# Fitting a minibinder to PatD

An arginine projects from the last helix of the target, its positive charge lying between two glutamates of the starting binder. Around it stretches a mostly helical surface of charged and polar side chains, with a small greasy patch of methionine and valine. What suits such a surface?

The target is the heterocyst frequency control protein PatD from Cyanophyceae, possibly one domain of it: MIQDYGALIDDLQKQLETLQISITPQSDPASEIVKEWRRSLDEIQKFFQSKIINTNLEITPQNLSLQVEIDKQLKMLNVDLSMLQTSRSQATWQKRHQQACDRFTLLNRYVQMH

The starting design is a 71-residue minibinder, which meets it mainly with helices 2 and 3: DEEKDFELYIQILQLLAELIEVKEKSKEKNSEESYKKQSKVLDELLELFDENGVSDEEEEAIFKIVIKIII

All structures and binding outcomes here are computed, and none has been checked by experiment. Each variant is made from the working design, the best so far, and compared with it. Mutations always refer to the binder.

## 1. E32V + E60D

The binder's Glu32 rests against the target's Lys46, while Glu60 lies on the target's Met83 and forms a salt bridge with its Arg96. What happens when both side chains shorten and only one keeps its charge?

Prediction: Affinity increases, and this becomes the working design. Val32 still touches the target's Lys46. Asp60 leaves Met83 but pairs with both Lys95 and Arg96. The shorter acid may sit better between these positive groups, although either mutation could supply the gain.

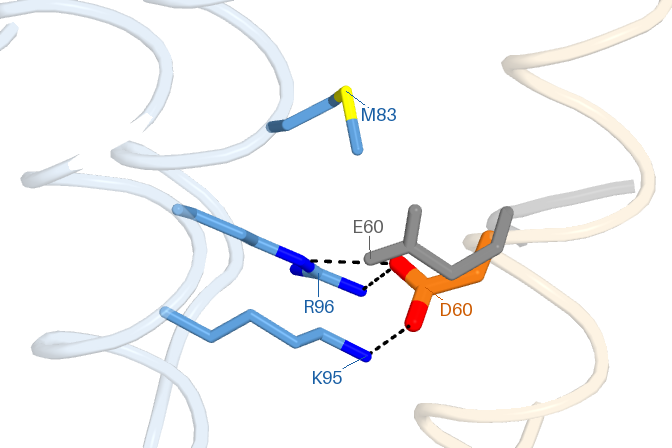
E60D beside Met83, Lys95 and Arg96, with the old side chain gray, the new one orange and target residues blue. In every panel, a dashed line is a polar contact in that particular model; the discussion ignores those that don't recur across predictions.

## 2. Y35H + D60Y

In helix 2, Tyr35 leans on the target's Gln45; in helix 3, Asp60 pairs with the target's Lys95 and Arg96. How do histidine and tyrosine fare there?

Prediction: The variant comes out far behind, with no reliable placement on the target. Losing the acid at 60 is a plausible cause, since tyrosine adds bulk and cannot form salt bridges.

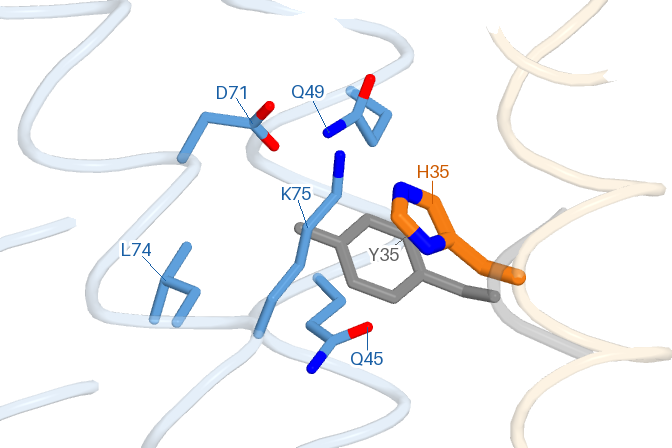
Y35H, overlaid on the earlier design's pose, near the target's Gln45, Asp71 and Lys75.

## 3. Y35E + D56N

Tyr35 contacts the target's Gln45. Asp56, early in helix 3, touches and hydrogen-bonds to the target's Thr92 and makes a backbone hydrogen bond with its Arg96. What if one position gains a negative charge and the other loses one?

Prediction: Affinity decreases sharply. Glu35 bonds to the target's Gln45, touches Gln49 and pairs with Lys75, but approaches the like-charged Asp71. Asn56 keeps Thr92 and loses Arg96. The binder's Leu42 also leaves the target's Asn78 and Val79, and its Lys23 nears the target's Lys75. Neutralizing 56 in a positive neighborhood may be costly, or the long glutamate may shift helix 2.

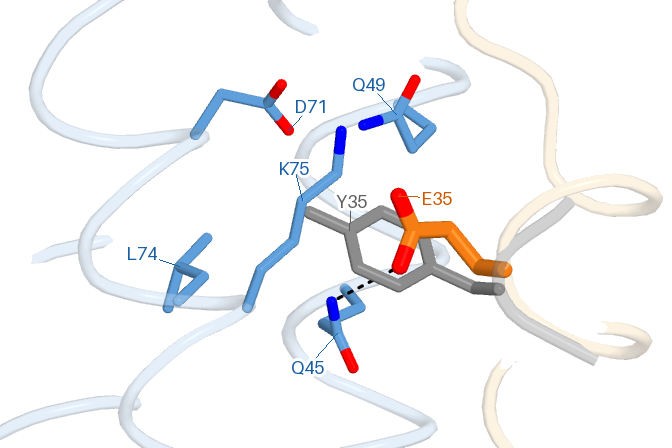
Y35E among the target's Gln45, Gln49, Asp71 and Lys75.

## 4. Y35H + L46G

Tyr35 meets the target's Gln45, and Leu46, further along helix 2, covers the target's Ser82, Gln85 and Thr86. What follows from a smaller ring at one and no side chain at the other?

Prediction: Affinity is essentially unchanged, so the working design stays. His35 keeps the target's Gln45 and hydrogen-bonds to Asp42. Gly46 only grazes Thr86, but the binder's Leu42 now reaches the target's Ser82, perhaps compensating. Histidine's acceptability here points toward D60Y as the trouble in variant 2.

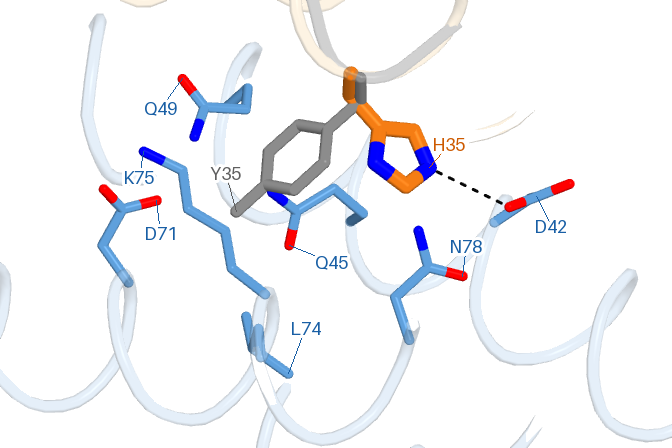
Y35H with the target's Asp42, Gln45 and Asn78.

## 5. K4Q + L46V

Lys4, in helix 1, has no lasting contact with PatD. Leu46 lies across the target's Ser82, Gln85 and Thr86. How does the design respond to glutamine and valine?

Prediction: It comes out ahead, and both mutations are carried forward. Val46 keeps the same partners, and Gln4 stays clear of the target. The binder's Ser39 gains a backbone hydrogen bond with the target's Arg38, while Glu59 stops packing against the target's Thr86. Valine may let helix 2 settle more snugly, though removing a positive charge could also help against this basic surface.

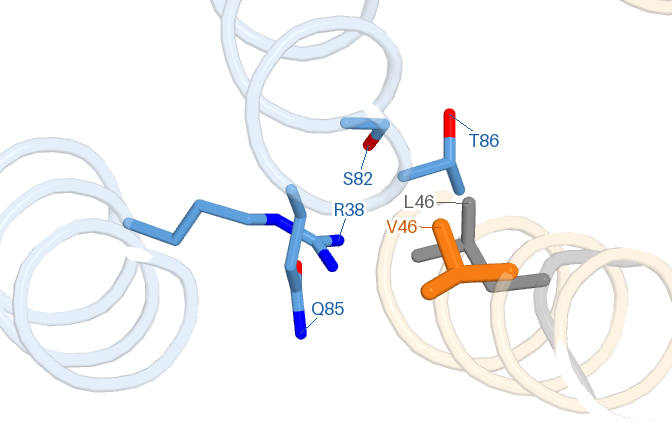
L46V against the target's Ser82, Gln85 and Thr86.

## 6. D50S + I71V

Asp50 forms a salt bridge with Arg88 in the target's loop. Ile71, the binder's last residue, rests on the target's Lys72 and Met76. What does trimming both do?

Prediction: Affinity holds about level, and neither mutation is kept. Ser50 merely brushes the target's Thr86 and Arg88, while Val71 retains isoleucine's partners. The salt bridge seems dispensable, perhaps because water competes for charges at the interface's edge.

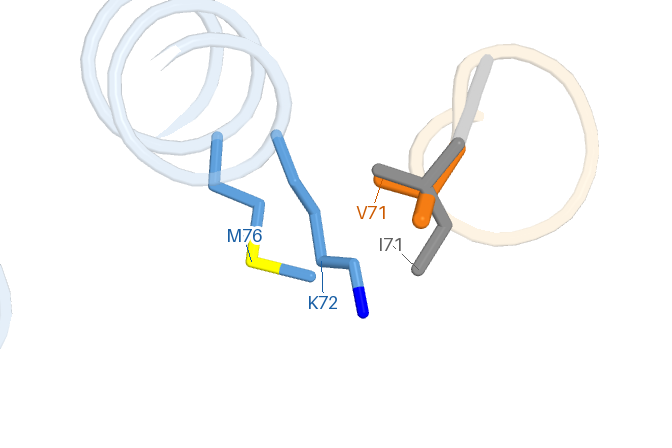
I71V beside the target's Lys72 and Met76.

## 7. V54A + E59R

Val54, in the loop before helix 3, makes no steady contact. Glu59 hydrogen-bonds to the target's Thr86 and pairs with its Arg96. What comes of a smaller loop residue and a reversed charge?

Prediction: Affinity decreases greatly, and no convincing complex emerges. Arg59 is the likelier cause, as it would bring a long, positive side chain toward the target's Arg88 and Arg96.

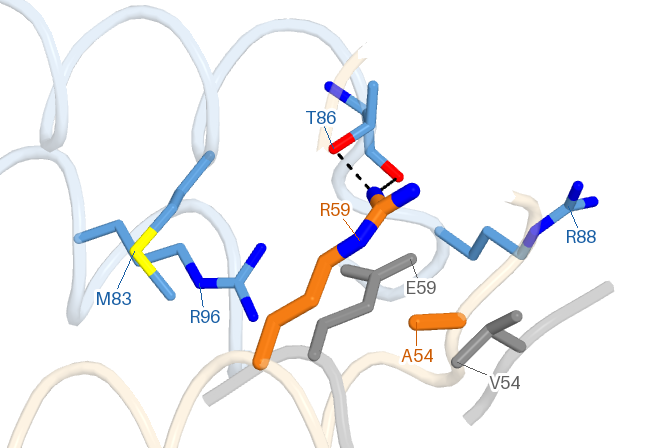
E59R and V54A, shown with the target's Thr86, Arg88 and Arg96.

## 8. V46L + D56Y

Val46 sits on the target's Ser82, Gln85 and Thr86, and Asp56 bonds with the target's Thr92 and Arg96. How do larger side chains fare at both?

Prediction: This variant falls far behind and finds no dependable binding position. Leucine occupied 46 in earlier designs that docked, so suspicion falls on Tyr56. As in variant 3, a large loss accompanies removal of this aspartate, suggesting that its charge matters.

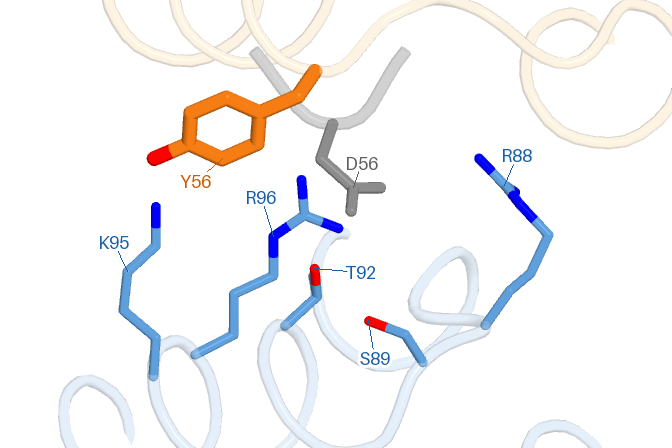
D56Y, overlaid on the earlier design's pose, near the target's Arg88, Thr92 and Arg96.

## 9. Q14K + Q38T

The binder's Gln14, in helix 1, has no regular partner on PatD, and its Gln38, in helix 2, just skims the target's Lys75. What do lysine and threonine change?

Prediction: Affinity hardly moves, and the working design stands. Neither new residue holds a contact, which probably explains the indifference. The binder's Lys23 comes near the target's Lys75 without evident cost.

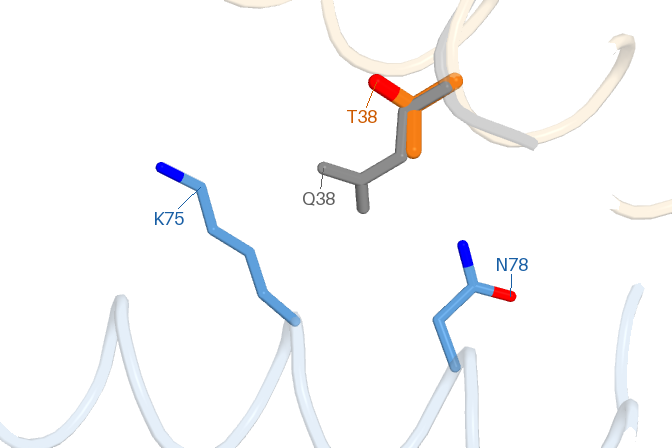
Q38T near the target's Lys75 and Asn78.

## 10. F49T + E59T

The binder's Phe49 lies against the target's Thr86. Glu59 bonds to that threonine and pairs with the target's Arg96. What happens with threonine at both positions?

Prediction: The two designs come out roughly even, so neither mutation is adopted. Thr49 makes a backbone hydrogen bond with the target's Arg88, and Thr59 hydrogen-bonds to Arg96. The binder gains contacts with the target's Ser50 and Ser87 but loses some with Arg38, Met76 and Asn78. A small hydroxyl side chain can apparently stand in for the acid at 59.

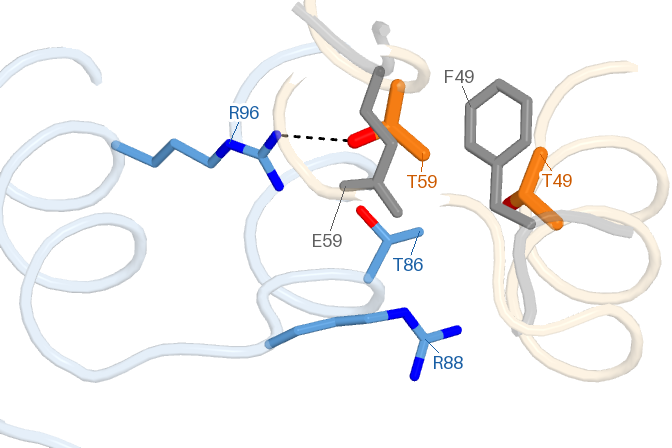
E59T and F49T beside the target's Thr86, Arg88 and Arg96.

## 11. S39E + V54Q

Ser39, in helix 2, hydrogen-bonds to the target's Asn78 and makes a backbone bond with its Arg38. Val54 has no steady partner. What is the effect of longer, polar replacements?

Prediction: Affinity decreases, and the variant is set aside. Glu39 pairs with the target's Arg38 and still bonds to Asn78, and Gln54 makes a backbone bond with Arg88. However, the binder's Tyr35 loses the target's Asn78, and Asp50 loses Arg88. Fitting glutamate into serine's space may displace its neighbors, so a new salt bridge need not bring a net gain.

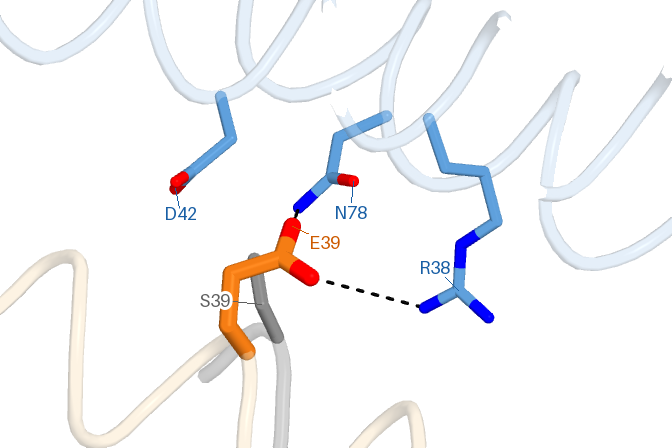
S39E among the target's Arg38, Asp42 and Asn78.

## 12. Y35D + D50N

In the working design, Tyr35 touches the target's Asp42, Gln45 and Asn78, hydrogen-bonding to the last. Asp50 pairs with the target's Arg88. What if an acid appears at 35 and disappears at 50?

Prediction: Affinity increases, making this the new working design. Asn50 hydrogen-bonds to the backbone of the target's Gln85 and rests on Thr86. Asp35 gives up tyrosine's contacts and lies near the target's like-charged Asp71, so its contacts do not explain the gain. The amide's grip on the backbone may help, as may the extra room for the binder's Ser39, now bonded to the target's Arg38, Asp42 and Asn78.

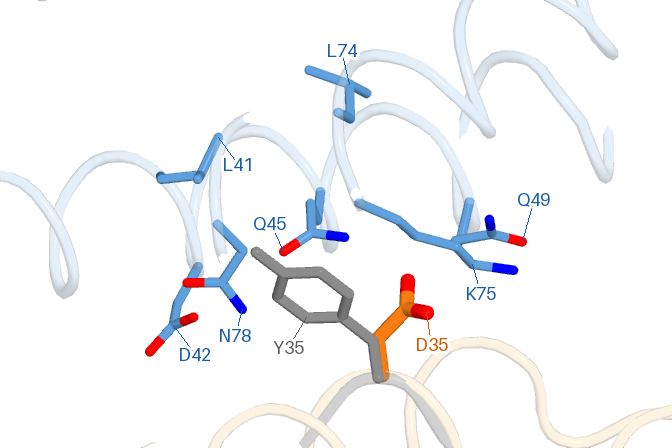
Y35D near the target's Asp42, Gln45, Lys75 and Asn78.

## 13. S31K + S55P

Ser31, at the start of helix 2, touches the target's Gln49. Ser55, just before helix 3, has no lasting target contact. How do lysine and proline behave here?

Prediction: The variant comes out far behind, without a trustworthy docked structure. Lysine might crowd the target's Gln49 or repel its Lys75, while proline could disturb the start of helix 3. The two possibilities cannot be separated.

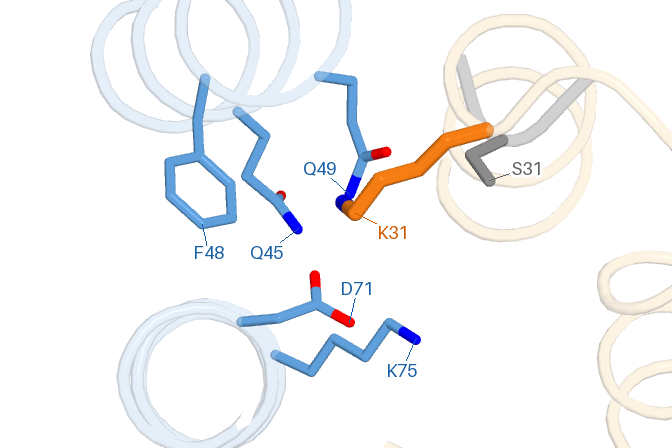
S31K, overlaid on the earlier design's pose, near the target's Gln45, Gln49 and Lys75.

## 14. L16Y + E59S

Leu16, in helix 1, does not engage PatD. Glu59 bonds with the target's Thr86 and Arg96. What do tyrosine and serine bring?

Prediction: Affinity stays much the same, and the working design remains. Tyr16 makes no steady contact. Ser59 hydrogen-bonds to the target's Arg96, and the binder's Asp56 reaches the target's Ser87 and Arg88. Those gains may offset the binder's Asn50 leaving the target's Thr86 and Asp60 leaving Lys95.

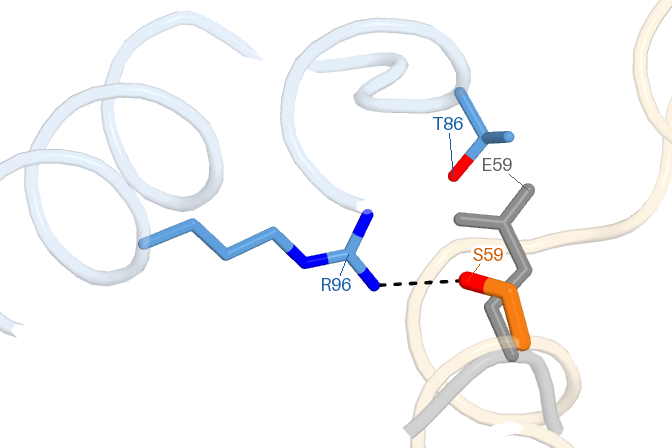
E59S beside the target's Thr86 and Arg96.

## 15. S39Y + E59L

Ser39 hydrogen-bonds with the target's Arg38, Asp42 and Asn78, and Glu59 with its Thr86, besides pairing with Arg96. What if an aromatic ring and a hydrocarbon side chain take their places?

Prediction: Affinity decreases steeply, and the binder has no credible position on PatD. Tyrosine probably overfills serine's niche, and leucine cannot bond to the target's Arg96 as glutamate, threonine and serine do. Either could be enough.

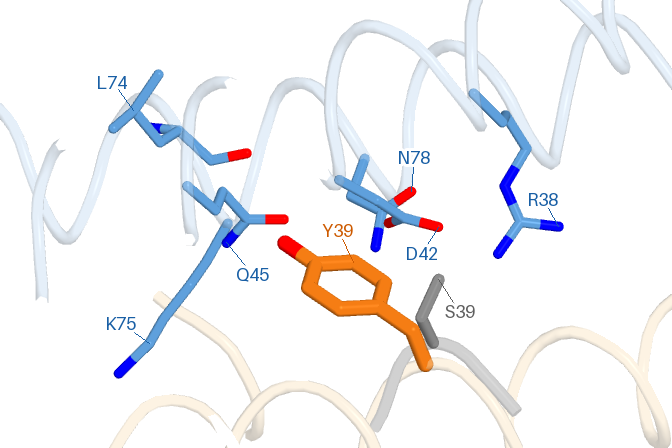
S39Y, overlaid on the earlier design's pose, among the target's Arg38, Asp42 and Asn78.

## 16. N30D + I71V

Asn30, in the loop before helix 2, has no steady partner, while Ile71 touches the target's Lys72 and Met76. What does an added charge with a shorter terminal side chain do?

Prediction: The variant finishes about level and is not kept. Asp30 stays out of contact and Val71 preserves the packing, so isoleucine's extra carbon appears to matter little.

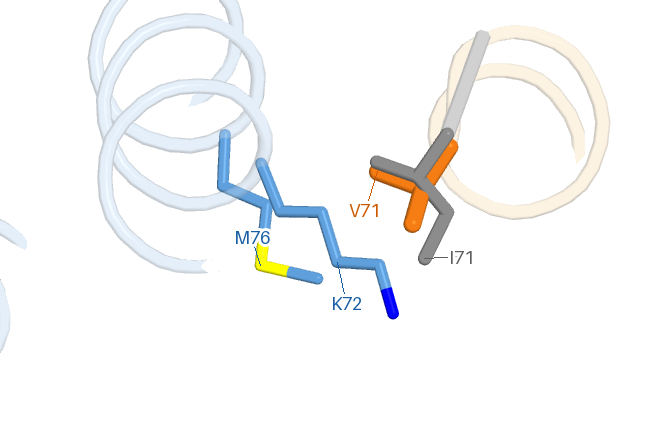
I71V against the target's Lys72 and Met76.

## 17. E59S + I71V

Glu59 engages the target's Thr86 and Arg96, and Ile71 its Lys72 and Met76. How do these two shortenings combine?

Prediction: There is no appreciable change in affinity, and the working design holds. Val71 keeps its partners and Ser59 bonds to the target's Arg96. Again the binder's Asp56 reaches the target's Ser87 and Arg88 while Asn50 leaves Thr86, suggesting an even trade caused by the serine.

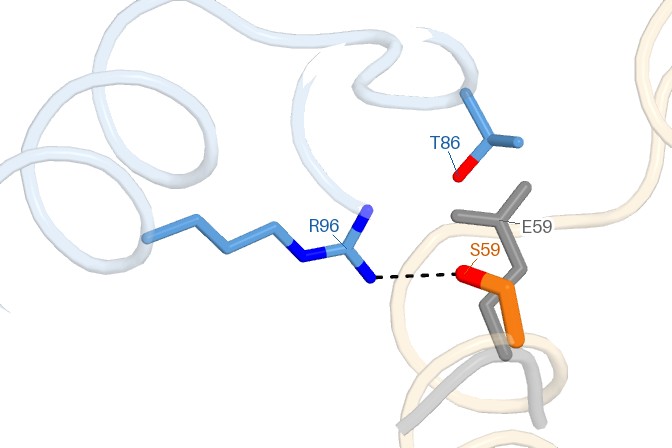
E59S with the target's Thr86 and Arg96.

## 18. I10K + N30D

Neither Ile10 in helix 1 nor Asn30 in the following loop holds a contact with PatD. What happens when they take opposite charges?

Prediction: Affinity is about the same, and neither mutation is retained. Both new side chains remain off the interface, and the net charge is unaltered, which probably accounts for the result.

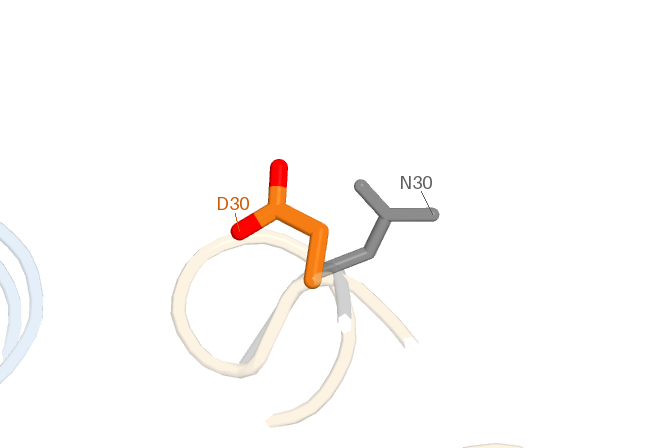
N30D, with no target residue close enough to be drawn.

## What PatD wants from a binder

The best design is variant 12, carrying K4Q + E32V + Y35D + L46V + D50N + E60D. It comes out far ahead of the start in the prediction, with a confidently modelled interface.

Its sequence is: DEEQDFELYIQILQLLAELIEVKEKSKEKNSVESDKKQSKVLDELVELFNENGVSDEEEDAIFKIVIKIII

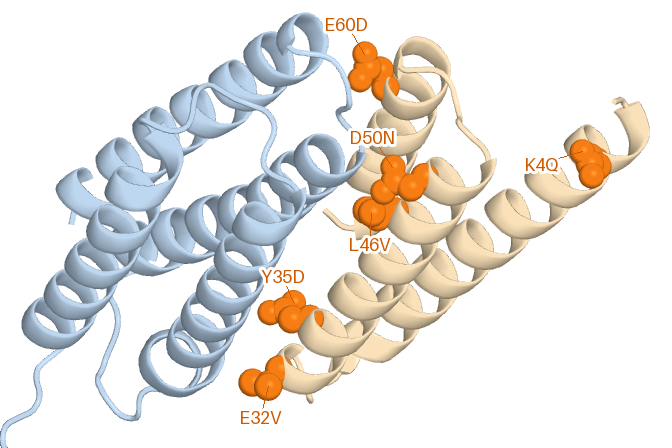
The final complex, with the target pale blue, the binder pale orange and side chains that differ from the start as orange spheres.

On helix 3, the predictions favor aspartates at 56 and 60, facing the target's Thr92, Lys95 and Arg96. Position 59 accepts glutamate, serine or threonine, each able to bond to Arg96. The binder's Leu42, Phe63 and Ile67 cover the target's Met76, Val79 and Met83 patch, though they were never mutated, and isoleucine or valine serves at 71.

On helix 2, the predictions favor compact side chains: serine at 39 among the target's Arg38, Asp42 and Asn78, valine at 46 over Ser82, Gln85 and Thr86, and asparagine at 50 by the Gln85 backbone. Position 35 does not need a ring, and the binder's unmutated Asp43 pairs with the target's Arg38.

Since mutations came in pairs, the warnings are inferences. The predictions argue against tyrosine at 56 or 60, loss of charge at 56, arginine or leucine at 59, larger residues at 39, and lysine at 31 combined with proline at 55.